# Fitting a nanobody to a bacterial four-helix bundle protein

A surface that mixes hydrophobic and charged groups poses a chemical problem: a binder must cover the nonpolar side chains without stripping water from charges it cannot pair. The site on this bacterial four-helix bundle protein is such a surface, with phenylalanine, leucine and isoleucine on its helices and arginines in the adjoining loops.

Target sequence: MDAWKEAMGLAESVYHSTRGYPVAERYGLTAQMRRAAISVPANIAEGFARRSSKELLQFLSIGAGSLSELDTLVELSSRLGLLEDVAELSRRVDRTSGLVMGLAASIERRVR

Starting nanobody: EVQLVESGGGLVQAGGSLRLSCVASGITLKDNFLAWYRQPPGNERDWVATIVLDVATYADSVKGRFTVSRDNAKNTLYLQMNSLEPEDTATYYCWDDDNKIWGQGTLVTVSS

Computed backbone of the complex, before any changes:
Amino acid sequence: MDAWKEAMGLAESVYHSTRGYPVAERYGLTAQMRRAAISVPANIAEGFARRSSKELLQFLSIGAGSLSELDTLVELSSRLGLLEDVAELSRRVDRTSGLVMGLAASIERRVR
Amino acid sequence: EVQLVESGGGLVQAGGSLRLSCVASGITLKDNFLAWYRQPPGNERDWVATIVLDVATYADSVKGRFTVSRDNAKNTLYLQMNSLEPEDTATYYCWDDDNKIWGQGTLVTVSS
Repeated sequence: MDAWKEAMGLAESVYHSTRGYPVAERYGLTAQMRRAAISVPANIAEGFARRSSKELLQFLSIGAGSLSELDTLVELSSRLGLLEDVAELSRRVDRTSGLVMGLAASIERRVR
Repeated sequence: EVQLVESGGGLVQAGGSLRLSCVASGITLKDNFLAWYRQPPGNERDWVATIVLDVATYADSVKGRFTVSRDNAKNTLYLQMNSLEPEDTATYYCWDDDNKIWGQGTLVTVSS
């Protein structure tokens, strides 16, 4: 499934991009970004393991919230001079967001 | 008229295989949140498997033995049941969560 695959790739990119962050951020910005990134594919997977479209939508909504958080943390990391691949990471966040929101919208049109 | 019609049930010996079909009319199954449930004699209806888009999930008791799939061209949901056990004896129902409709059920009896 495209959304999950893209979310997994995003999480990998976040881990790679944050390896060079200062040790002082180990329990701060590094931890927050990695947690948000992991949350996206985890919630997609959990939603598909549930037994209704309503539950699936709920988990996709949680994933979308984590993507919004991650988008903010990417911008903050850029302003602090911590990110080298800002454009690439931002592109992956946007692409994953588009897939998650597109999937959620498609499901919402089928349910009432 | 919207309905789901299951077929393919019957009597089979333990270790055998059956393929159940659920044909939809009046609706299109396509990407819907679809599931198989079963009701053993004298018991409540239990979840068996779910498919939404290309993602299938299974109850622990049937993992590795049952496979859910759909053929959009035939507007049909399938359940391939292998390595059947007497405990699989039940009436099997298909469920479309998007449209909130049940099929009428097809009886599967697995003998020792």

Every structure and binding effect described here is predicted by computation, not measured. Residues are numbered sequentially along each chain, not by an antibody scheme.

In the starting design, which is the first lead, Val52, Leu53 and Val55 of the binder's CDR2 gather around target Phe48. Phe33 of CDR1 and framework Trp47 rest against target Arg51, while Asp97 and Asp98 of CDR3 hydrogen-bond to target Ser53. Each round mutates the current lead and is judged against it.

## Round 1: D98K

D98K reverses a charge in CDR3, and predicted affinity falls sharply. Asp98 hydrogen-bonds to target Ser53 and forms a salt bridge with target Arg110, whereas the lysine variant cannot be placed reliably. Repulsion between lysine and arginine is a likely cause.

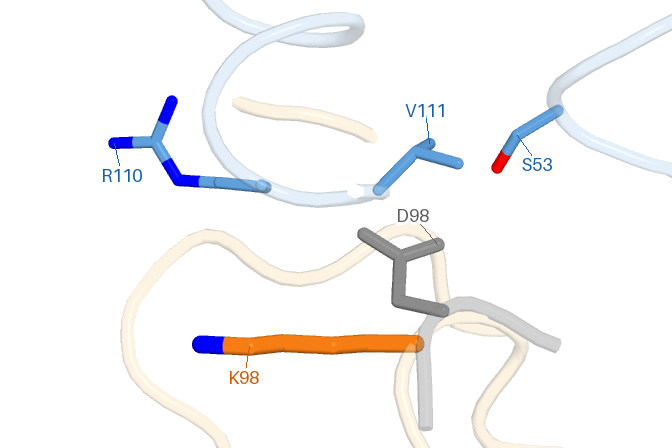
D98K near target Ser53, Arg110 and Val111, with the old side chain gray, the new one orange and target residues blue. In every panel, a dashed line is a polar contact in that particular model; only those that persist from model to model count as bonds in the text.

## Round 2: N32D, T57N and D98T

With N32D in CDR1, T57N in CDR2 and D98T in CDR3, the variant outperforms the starting design in silico and becomes the current lead.

Binder Asn32 only grazes target Arg110, but Asp32 forms a salt bridge with it, replacing the one lost with Asp98. Thr98 instead lies against target Ile107 and hydrogen-bonds to its backbone. Asn57 bonds to the backbone of target Phe48, a residue the shorter threonine hardly reaches.

The pose also shifts. Binder Asp97 bonds more extensively to target Ser53, and binder Asp31 trades its backbone hydrogen bond to target Arg110 for contact with target Ser106. No single mutation can be given the credit.

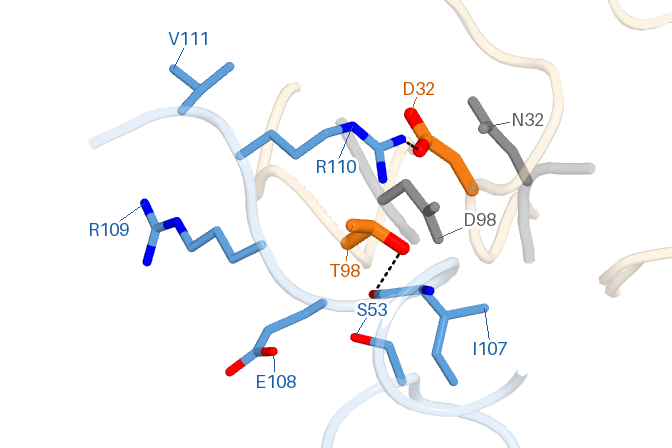
D98T and N32D with target Ser53, Ile107 and Arg110.

## Round 3: F33W, N57V and K100E

Combining F33W, N57V and K100E makes predicted affinity fall steeply, and no dependable complex emerges. In the lead, Phe33 fits against target Arg51, Ser52, Ser53 and Leu56, and Lys100 of CDR3 lies along target Arg109. Tryptophan may be too large for its place, and valine lacks the amide that bonds Asn57 to the target backbone.

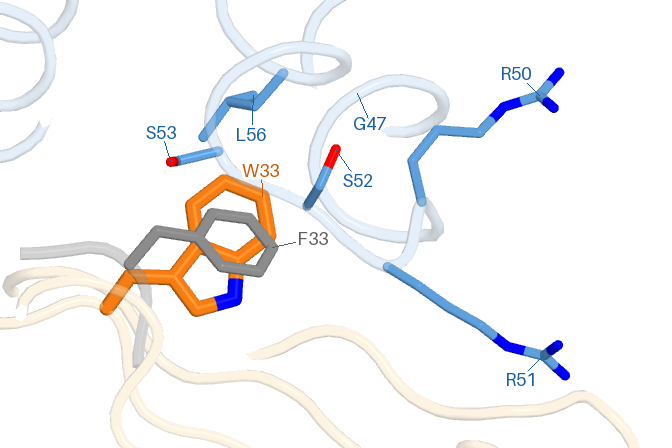
F33W beside target Arg51, Ser52, Ser53 and Leu56.

## Round 4: T28R

T28R puts arginine in CDR1, and predicted affinity rises, so the mutation is carried forward. Thr28 only brushes target Arg110, while Arg28 hydrogen-bonds to it through its own backbone. Binder Asp31 loses its packing against target Ser106. Because the new bond does not use the added side chain, the benefit may come from a change in how the loop sits.

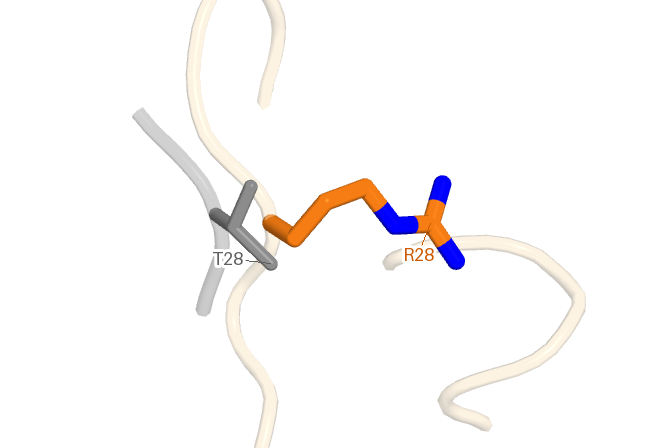
T28R in the binder's CDR1.

## Round 5: T50P, V52A and L53D

The CDR2 variant carrying T50P, V52A and L53D underperforms badly in silico, and its placement is uncertain. In the lead, Thr50 touches target Arg51, Val52 meets target Phe48 and Leu56, and Leu53 also covers that phenylalanine. Alanine would shrink this nonpolar cover, aspartate would bring charge into it, and proline could distort the strand.

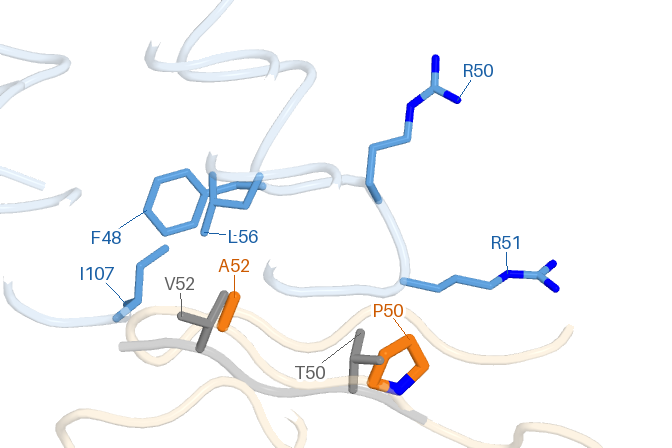
V52A and T50P, overlaid on the earlier design's pose, with target Phe48, Arg51 and Leu56.

## Round 6: L29F

L29F enlarges a CDR1 side chain and leaves predicted affinity essentially unchanged. Leu29 has marginal contact with target Arg110, whereas the backbone of Phe29 hydrogen-bonds to it. Binder Asp31 also gains packing and a hydrogen bond with target Ser106. These added contacts bring no clear advantage, and the lead keeps leucine.

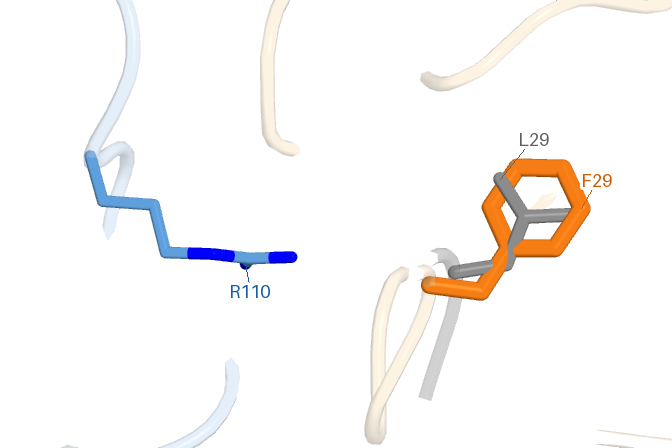
L29F next to target Arg110.

## Round 7: I27K

When I27K introduces lysine into CDR1, predicted affinity falls a long way. Both side chains lie against target Val111, so the explanation probably lies elsewhere. Binder Arg28 and Asp32 lose their hydrogen bond and salt bridge to target Arg110, and binder Thr50 comes away from target Arg51. New contacts, from binder Asp31 to target Ser106 and binder Val52 to target Ile107, apparently do not compensate. A mutation can preserve its own contact while disturbing those of its neighbors.

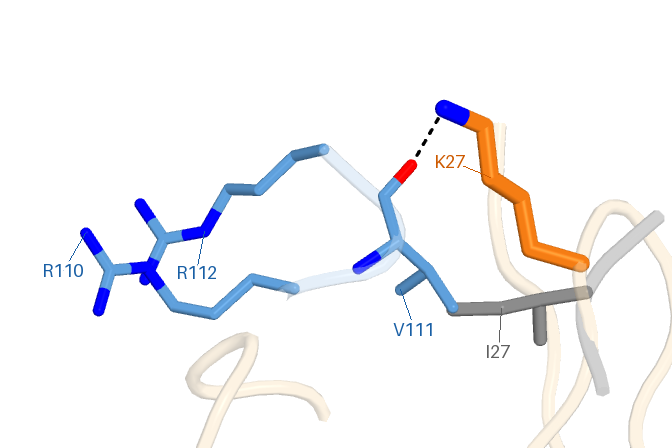
I27K with target Arg110, Val111 and Arg112.

## Round 8: T50Q, D54L and T98I

Together, T50Q, D54L and T98I cause a large fall in predicted affinity, with no trustworthy pose. Asp54 in CDR2 has no stable target contact to lose, but binder Thr50 and Thr98 sit against target Arg51 and Ile107, respectively. Larger replacements may crowd either spot.

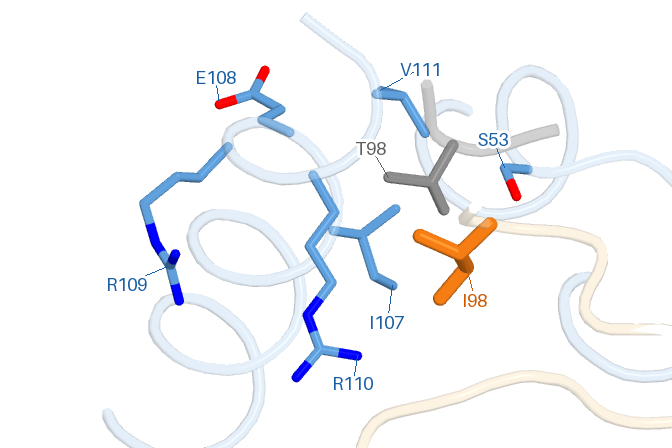
T98I near target Ser53, Ile107 and Arg110.

## Round 9: F33Y

F33Y adds only a hydroxyl group, yet the variant greatly underperforms the current lead in silico. Binder Phe33 nestles against target Arg51, Ser52, Ser53 and Leu56, and with tyrosine the complex is no longer well defined. This isolated change suggests a snug site with no room or no partner for a polar group at the ring's tip.

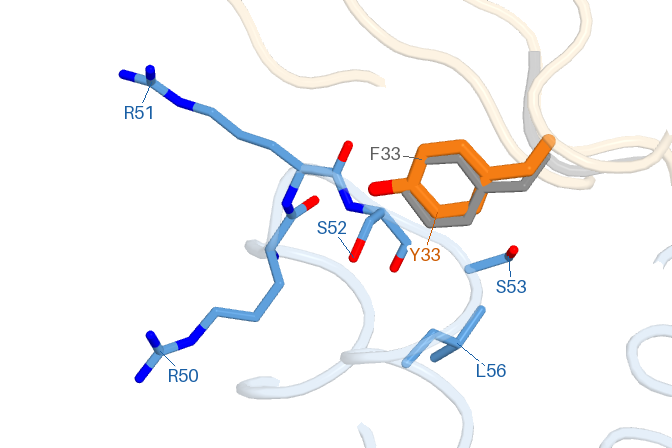
F33Y among target Arg51, Ser52, Ser53 and Leu56.

## Round 10: D32W, F33S and T98Y

After D32W, F33S and T98Y, predicted affinity falls heavily. The variant has no reliable pose, so the lead's contacts must guide interpretation. Tryptophan cannot replace the salt bridge from Asp32 to target Arg110, serine removes the Phe33 ring, and tyrosine adds bulk beside target Ile107.

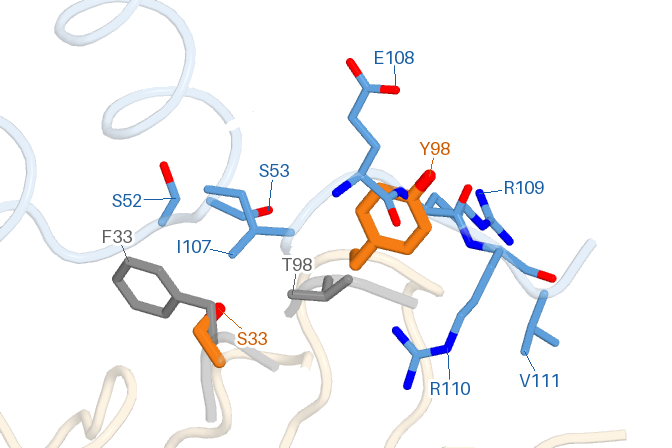
F33S and T98Y, superimposed on the earlier design's pose, with target Ser52, Ser53 and Ile107.

## Round 11: D31Y, F33A and D97E

The combination of D31Y, F33A and D97E underperforms by a wide margin in silico and yields no convincing complex. Binder Asp31 only skims target Ser106 and Ile107, so the other positions have more to lose. Alanine gives up the aromatic packing of Phe33, and glutamate's extra methylene could misalign the hydrogen bonds from Asp97 to target Ser53.

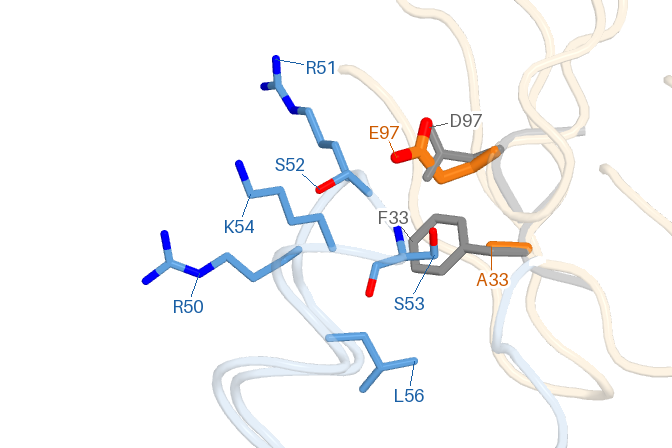
D97E and F33A, placed on the earlier design's pose, with target Arg51, Ser52, Ser53 and Leu56.

## Round 12: I27L, L29F and L53F

I27L, L29F and L53F exchange hydrophobic side chains, and predicted affinity rises. All three pass into the current lead.

Binder Leu53 reaches only target Phe48, but Phe53 extends to target Leu103, Ser106 and Ile107 as well, spanning neighboring helices. In CDR1, Leu27 touches target Val111 more loosely than isoleucine does, position 29 stays at the fringe of target Arg110, and Asp31 regains contact with target Ser106. The broader cover from Phe53 is the most plausible explanation, especially as L29F alone is neutral, but no variant isolates it.

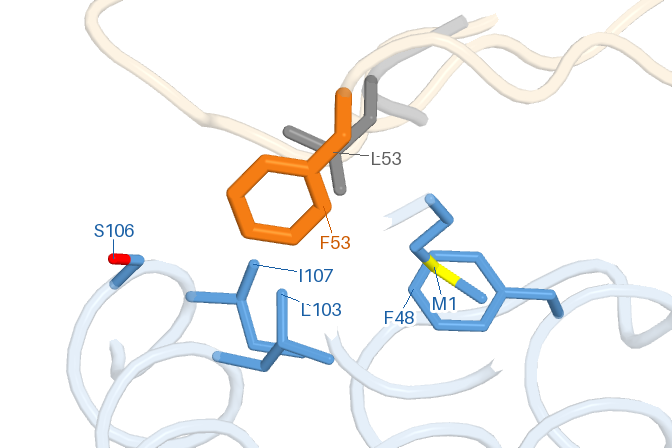
L53F with target Phe48, Leu103, Ser106 and Ile107.

## Round 13: D32E, V52N and V55Y

With D32E, V52N and V55Y, predicted affinity falls markedly and the pose is unresolved. Glutamate keeps the charge of Asp32 but may overshoot target Arg110. Both binder valines contact target Phe48, where asparagine may be too polar and tyrosine too large.

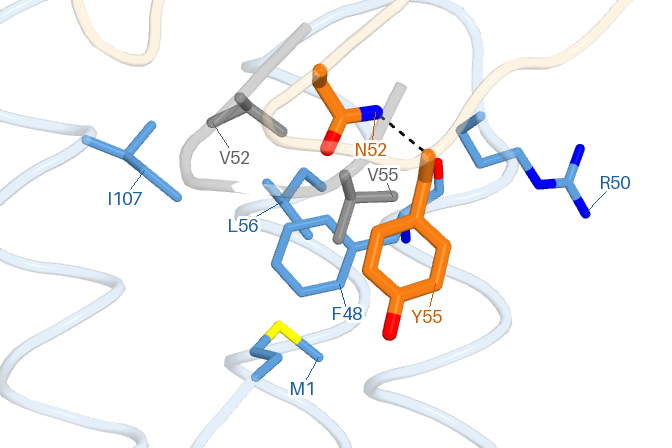
V52N and V55Y near target Phe48, Leu56 and Ile107.

## Round 14: N57K

The CDR2 mutation N57K underperforms the current lead in silico. The hydrogen bond from Asn57 to the backbone of target Phe48 disappears, and lysine makes only glancing contact with target Phe48 and Ala49. A short amide seems better matched to this backbone than a long, flexible amine.

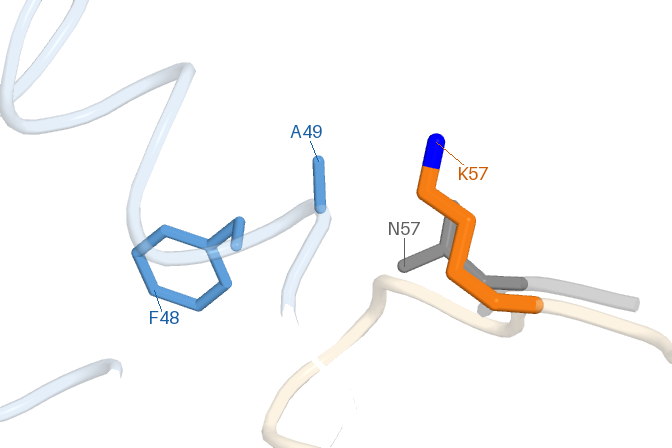
N57K beside target Phe48 and Ala49.

## Round 15: V52F, N57E and T98D

V52F, N57E and T98D bring a steep fall in predicted affinity, leaving no credible pose. Phenylalanine may overfill the space Val52 occupies against target Phe48 and Leu56. Glutamate cannot donate a side-chain hydrogen bond as Asn57 can. Aspartate at 98 is tolerated in the starting design, but might now compete with binder Asp32 for target Arg110.

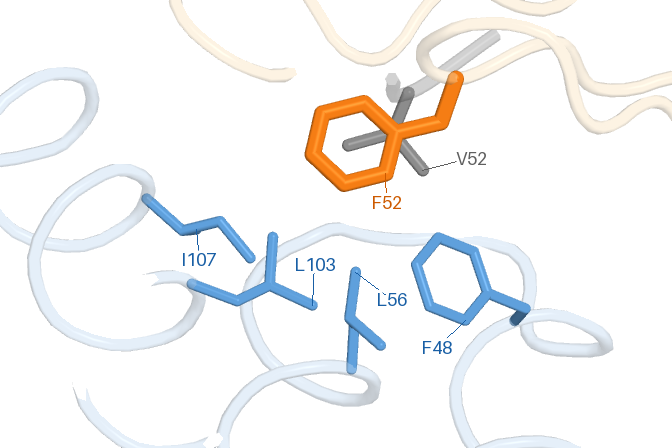
V52F with target Phe48, Leu56, Leu103 and Ile107.

## Round 16: D32Y, F53L and T98Y

A variant bearing D32Y, F53L and T98Y underperforms severely in silico and cannot be positioned with confidence. Leucine at 53 serves in earlier leads, so that reversal alone is unlikely to explain so much. Losing the salt bridge to target Arg110 and crowding target Ile107 are plausible contributors.

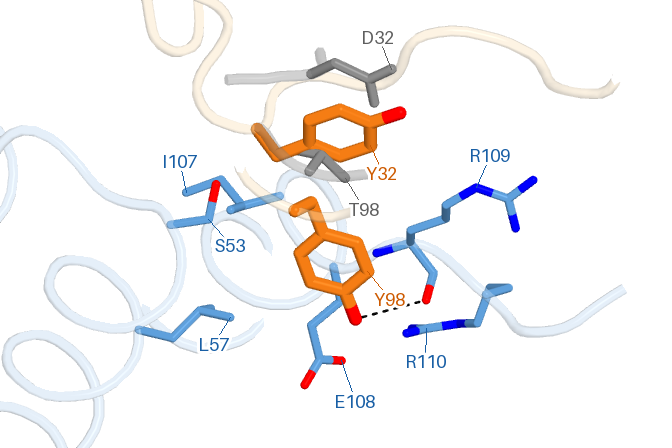
T98Y and D32Y near target Ser53, Ile107 and Arg110.

## Round 17: K30Y, D97Y and T98K

On introducing K30Y, D97Y and T98K, predicted affinity falls far below the lead's, and no settled pose results. Replacing Lys30 in CDR1 removes a like charge near target Arg110, which could help. However, Lys98 would add one in the same region, and Tyr97 sacrifices the carboxylate that bonds to target Ser53.

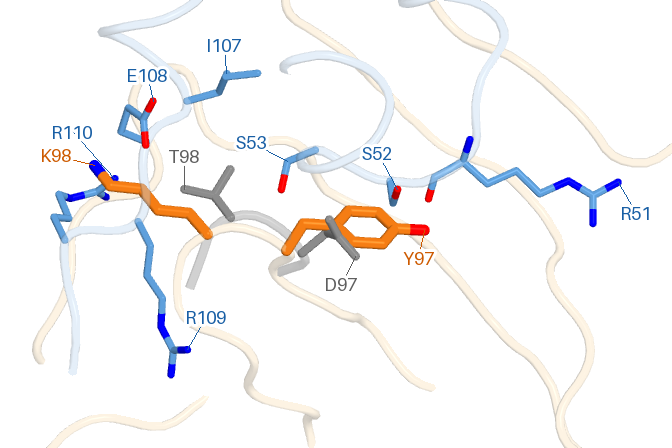
D97Y and T98K, overlaid on the earlier design's pose, with target Ser52, Ser53, Ile107 and Arg110.

## Round 18: L27Q, F33Q and N57Y

L27Q, F33Q and N57Y give a design that strongly underperforms in silico, with an indeterminate pose. Binder Leu27 is only at the edge of target Arg110 and Val111. Replacing the Phe33 ring with a flexible polar chain, and the Asn57 amide with a bulky ring, probably costs more.

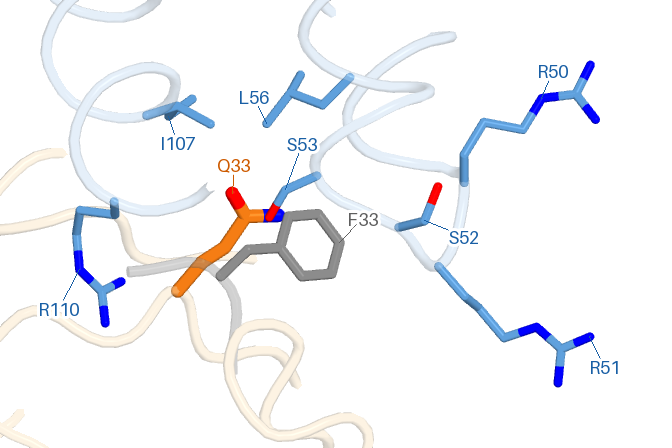
F33Q among target Arg51, Ser52, Ser53 and Leu56.

## Round 19: D32N, F53E and T98I

With D32N, F53E and T98I, predicted affinity falls sharply, and the model offers no reliable complex. Asparagine neutralizes the binder's salt-bridge partner for target Arg110, and glutamate brings charge to the nonpolar patch under binder Phe53. Isoleucine adds bulk beside target Ile107. Their effects cannot be separated.

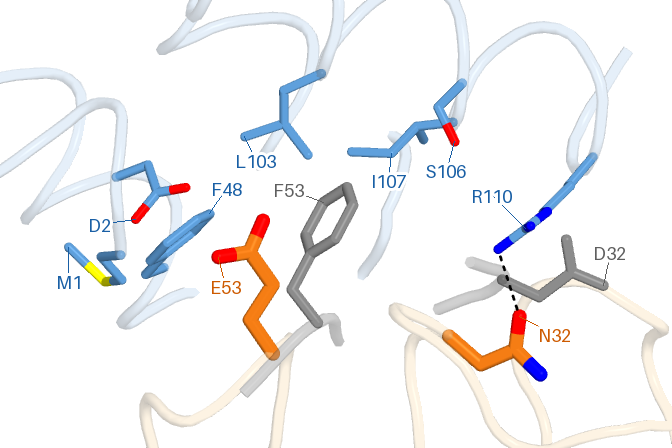
F53E and D32N with target Phe48, Leu103, Ile107 and Arg110.

## The resulting design: I27L, T28R, L29F, N32D, L53F, T57N and D98T

The best design is the lead from round 12, which also retains the mutations of rounds 2 and 4. It far outperforms the starting nanobody in silico, and its interface is predicted with confidence.

Final sequence: EVQLVESGGGLVQAGGSLRLSCVASGLRFKDDFLAWYRQPPGNERDWVATIVFDVANYADSVKGRFTVSRDNAKNTLYLQMNSLEPEDTATYYCWDDTNKIWGQGTLVTVSS

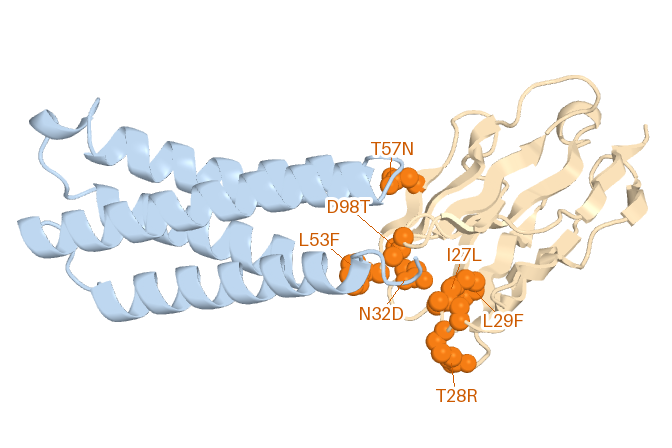
The final complex, with the target pale blue, the binder pale orange and side chains that differ from the start as orange spheres.

## What this target wants from a binder

The predictions favor nonpolar cover for target Phe48 and its neighbors: compact valines at binder positions 52 and 55, and phenylalanine at 53 reaching toward target Leu103 and Ile107. They also favor phenylalanine at binder position 33, where even tyrosine fares poorly.

Around this core, they favor short polar side chains. Binder Asp32 pairs with target Arg110, Asn57 bonds to the backbone of target Phe48, Asp97 bonds to target Ser53, and Thr98 fits against target Ile107.

The clearest things to avoid are tyrosine at binder position 33 and lysine at 27, 57 or 98, each of which lowers predicted affinity alone. The effect of positive charge depends on position, since arginine at 28 is favored. Polar or charged groups at binder positions 52 and 53, and large rings at 32 or 98, also appear disfavored, though that evidence comes only from combined mutations.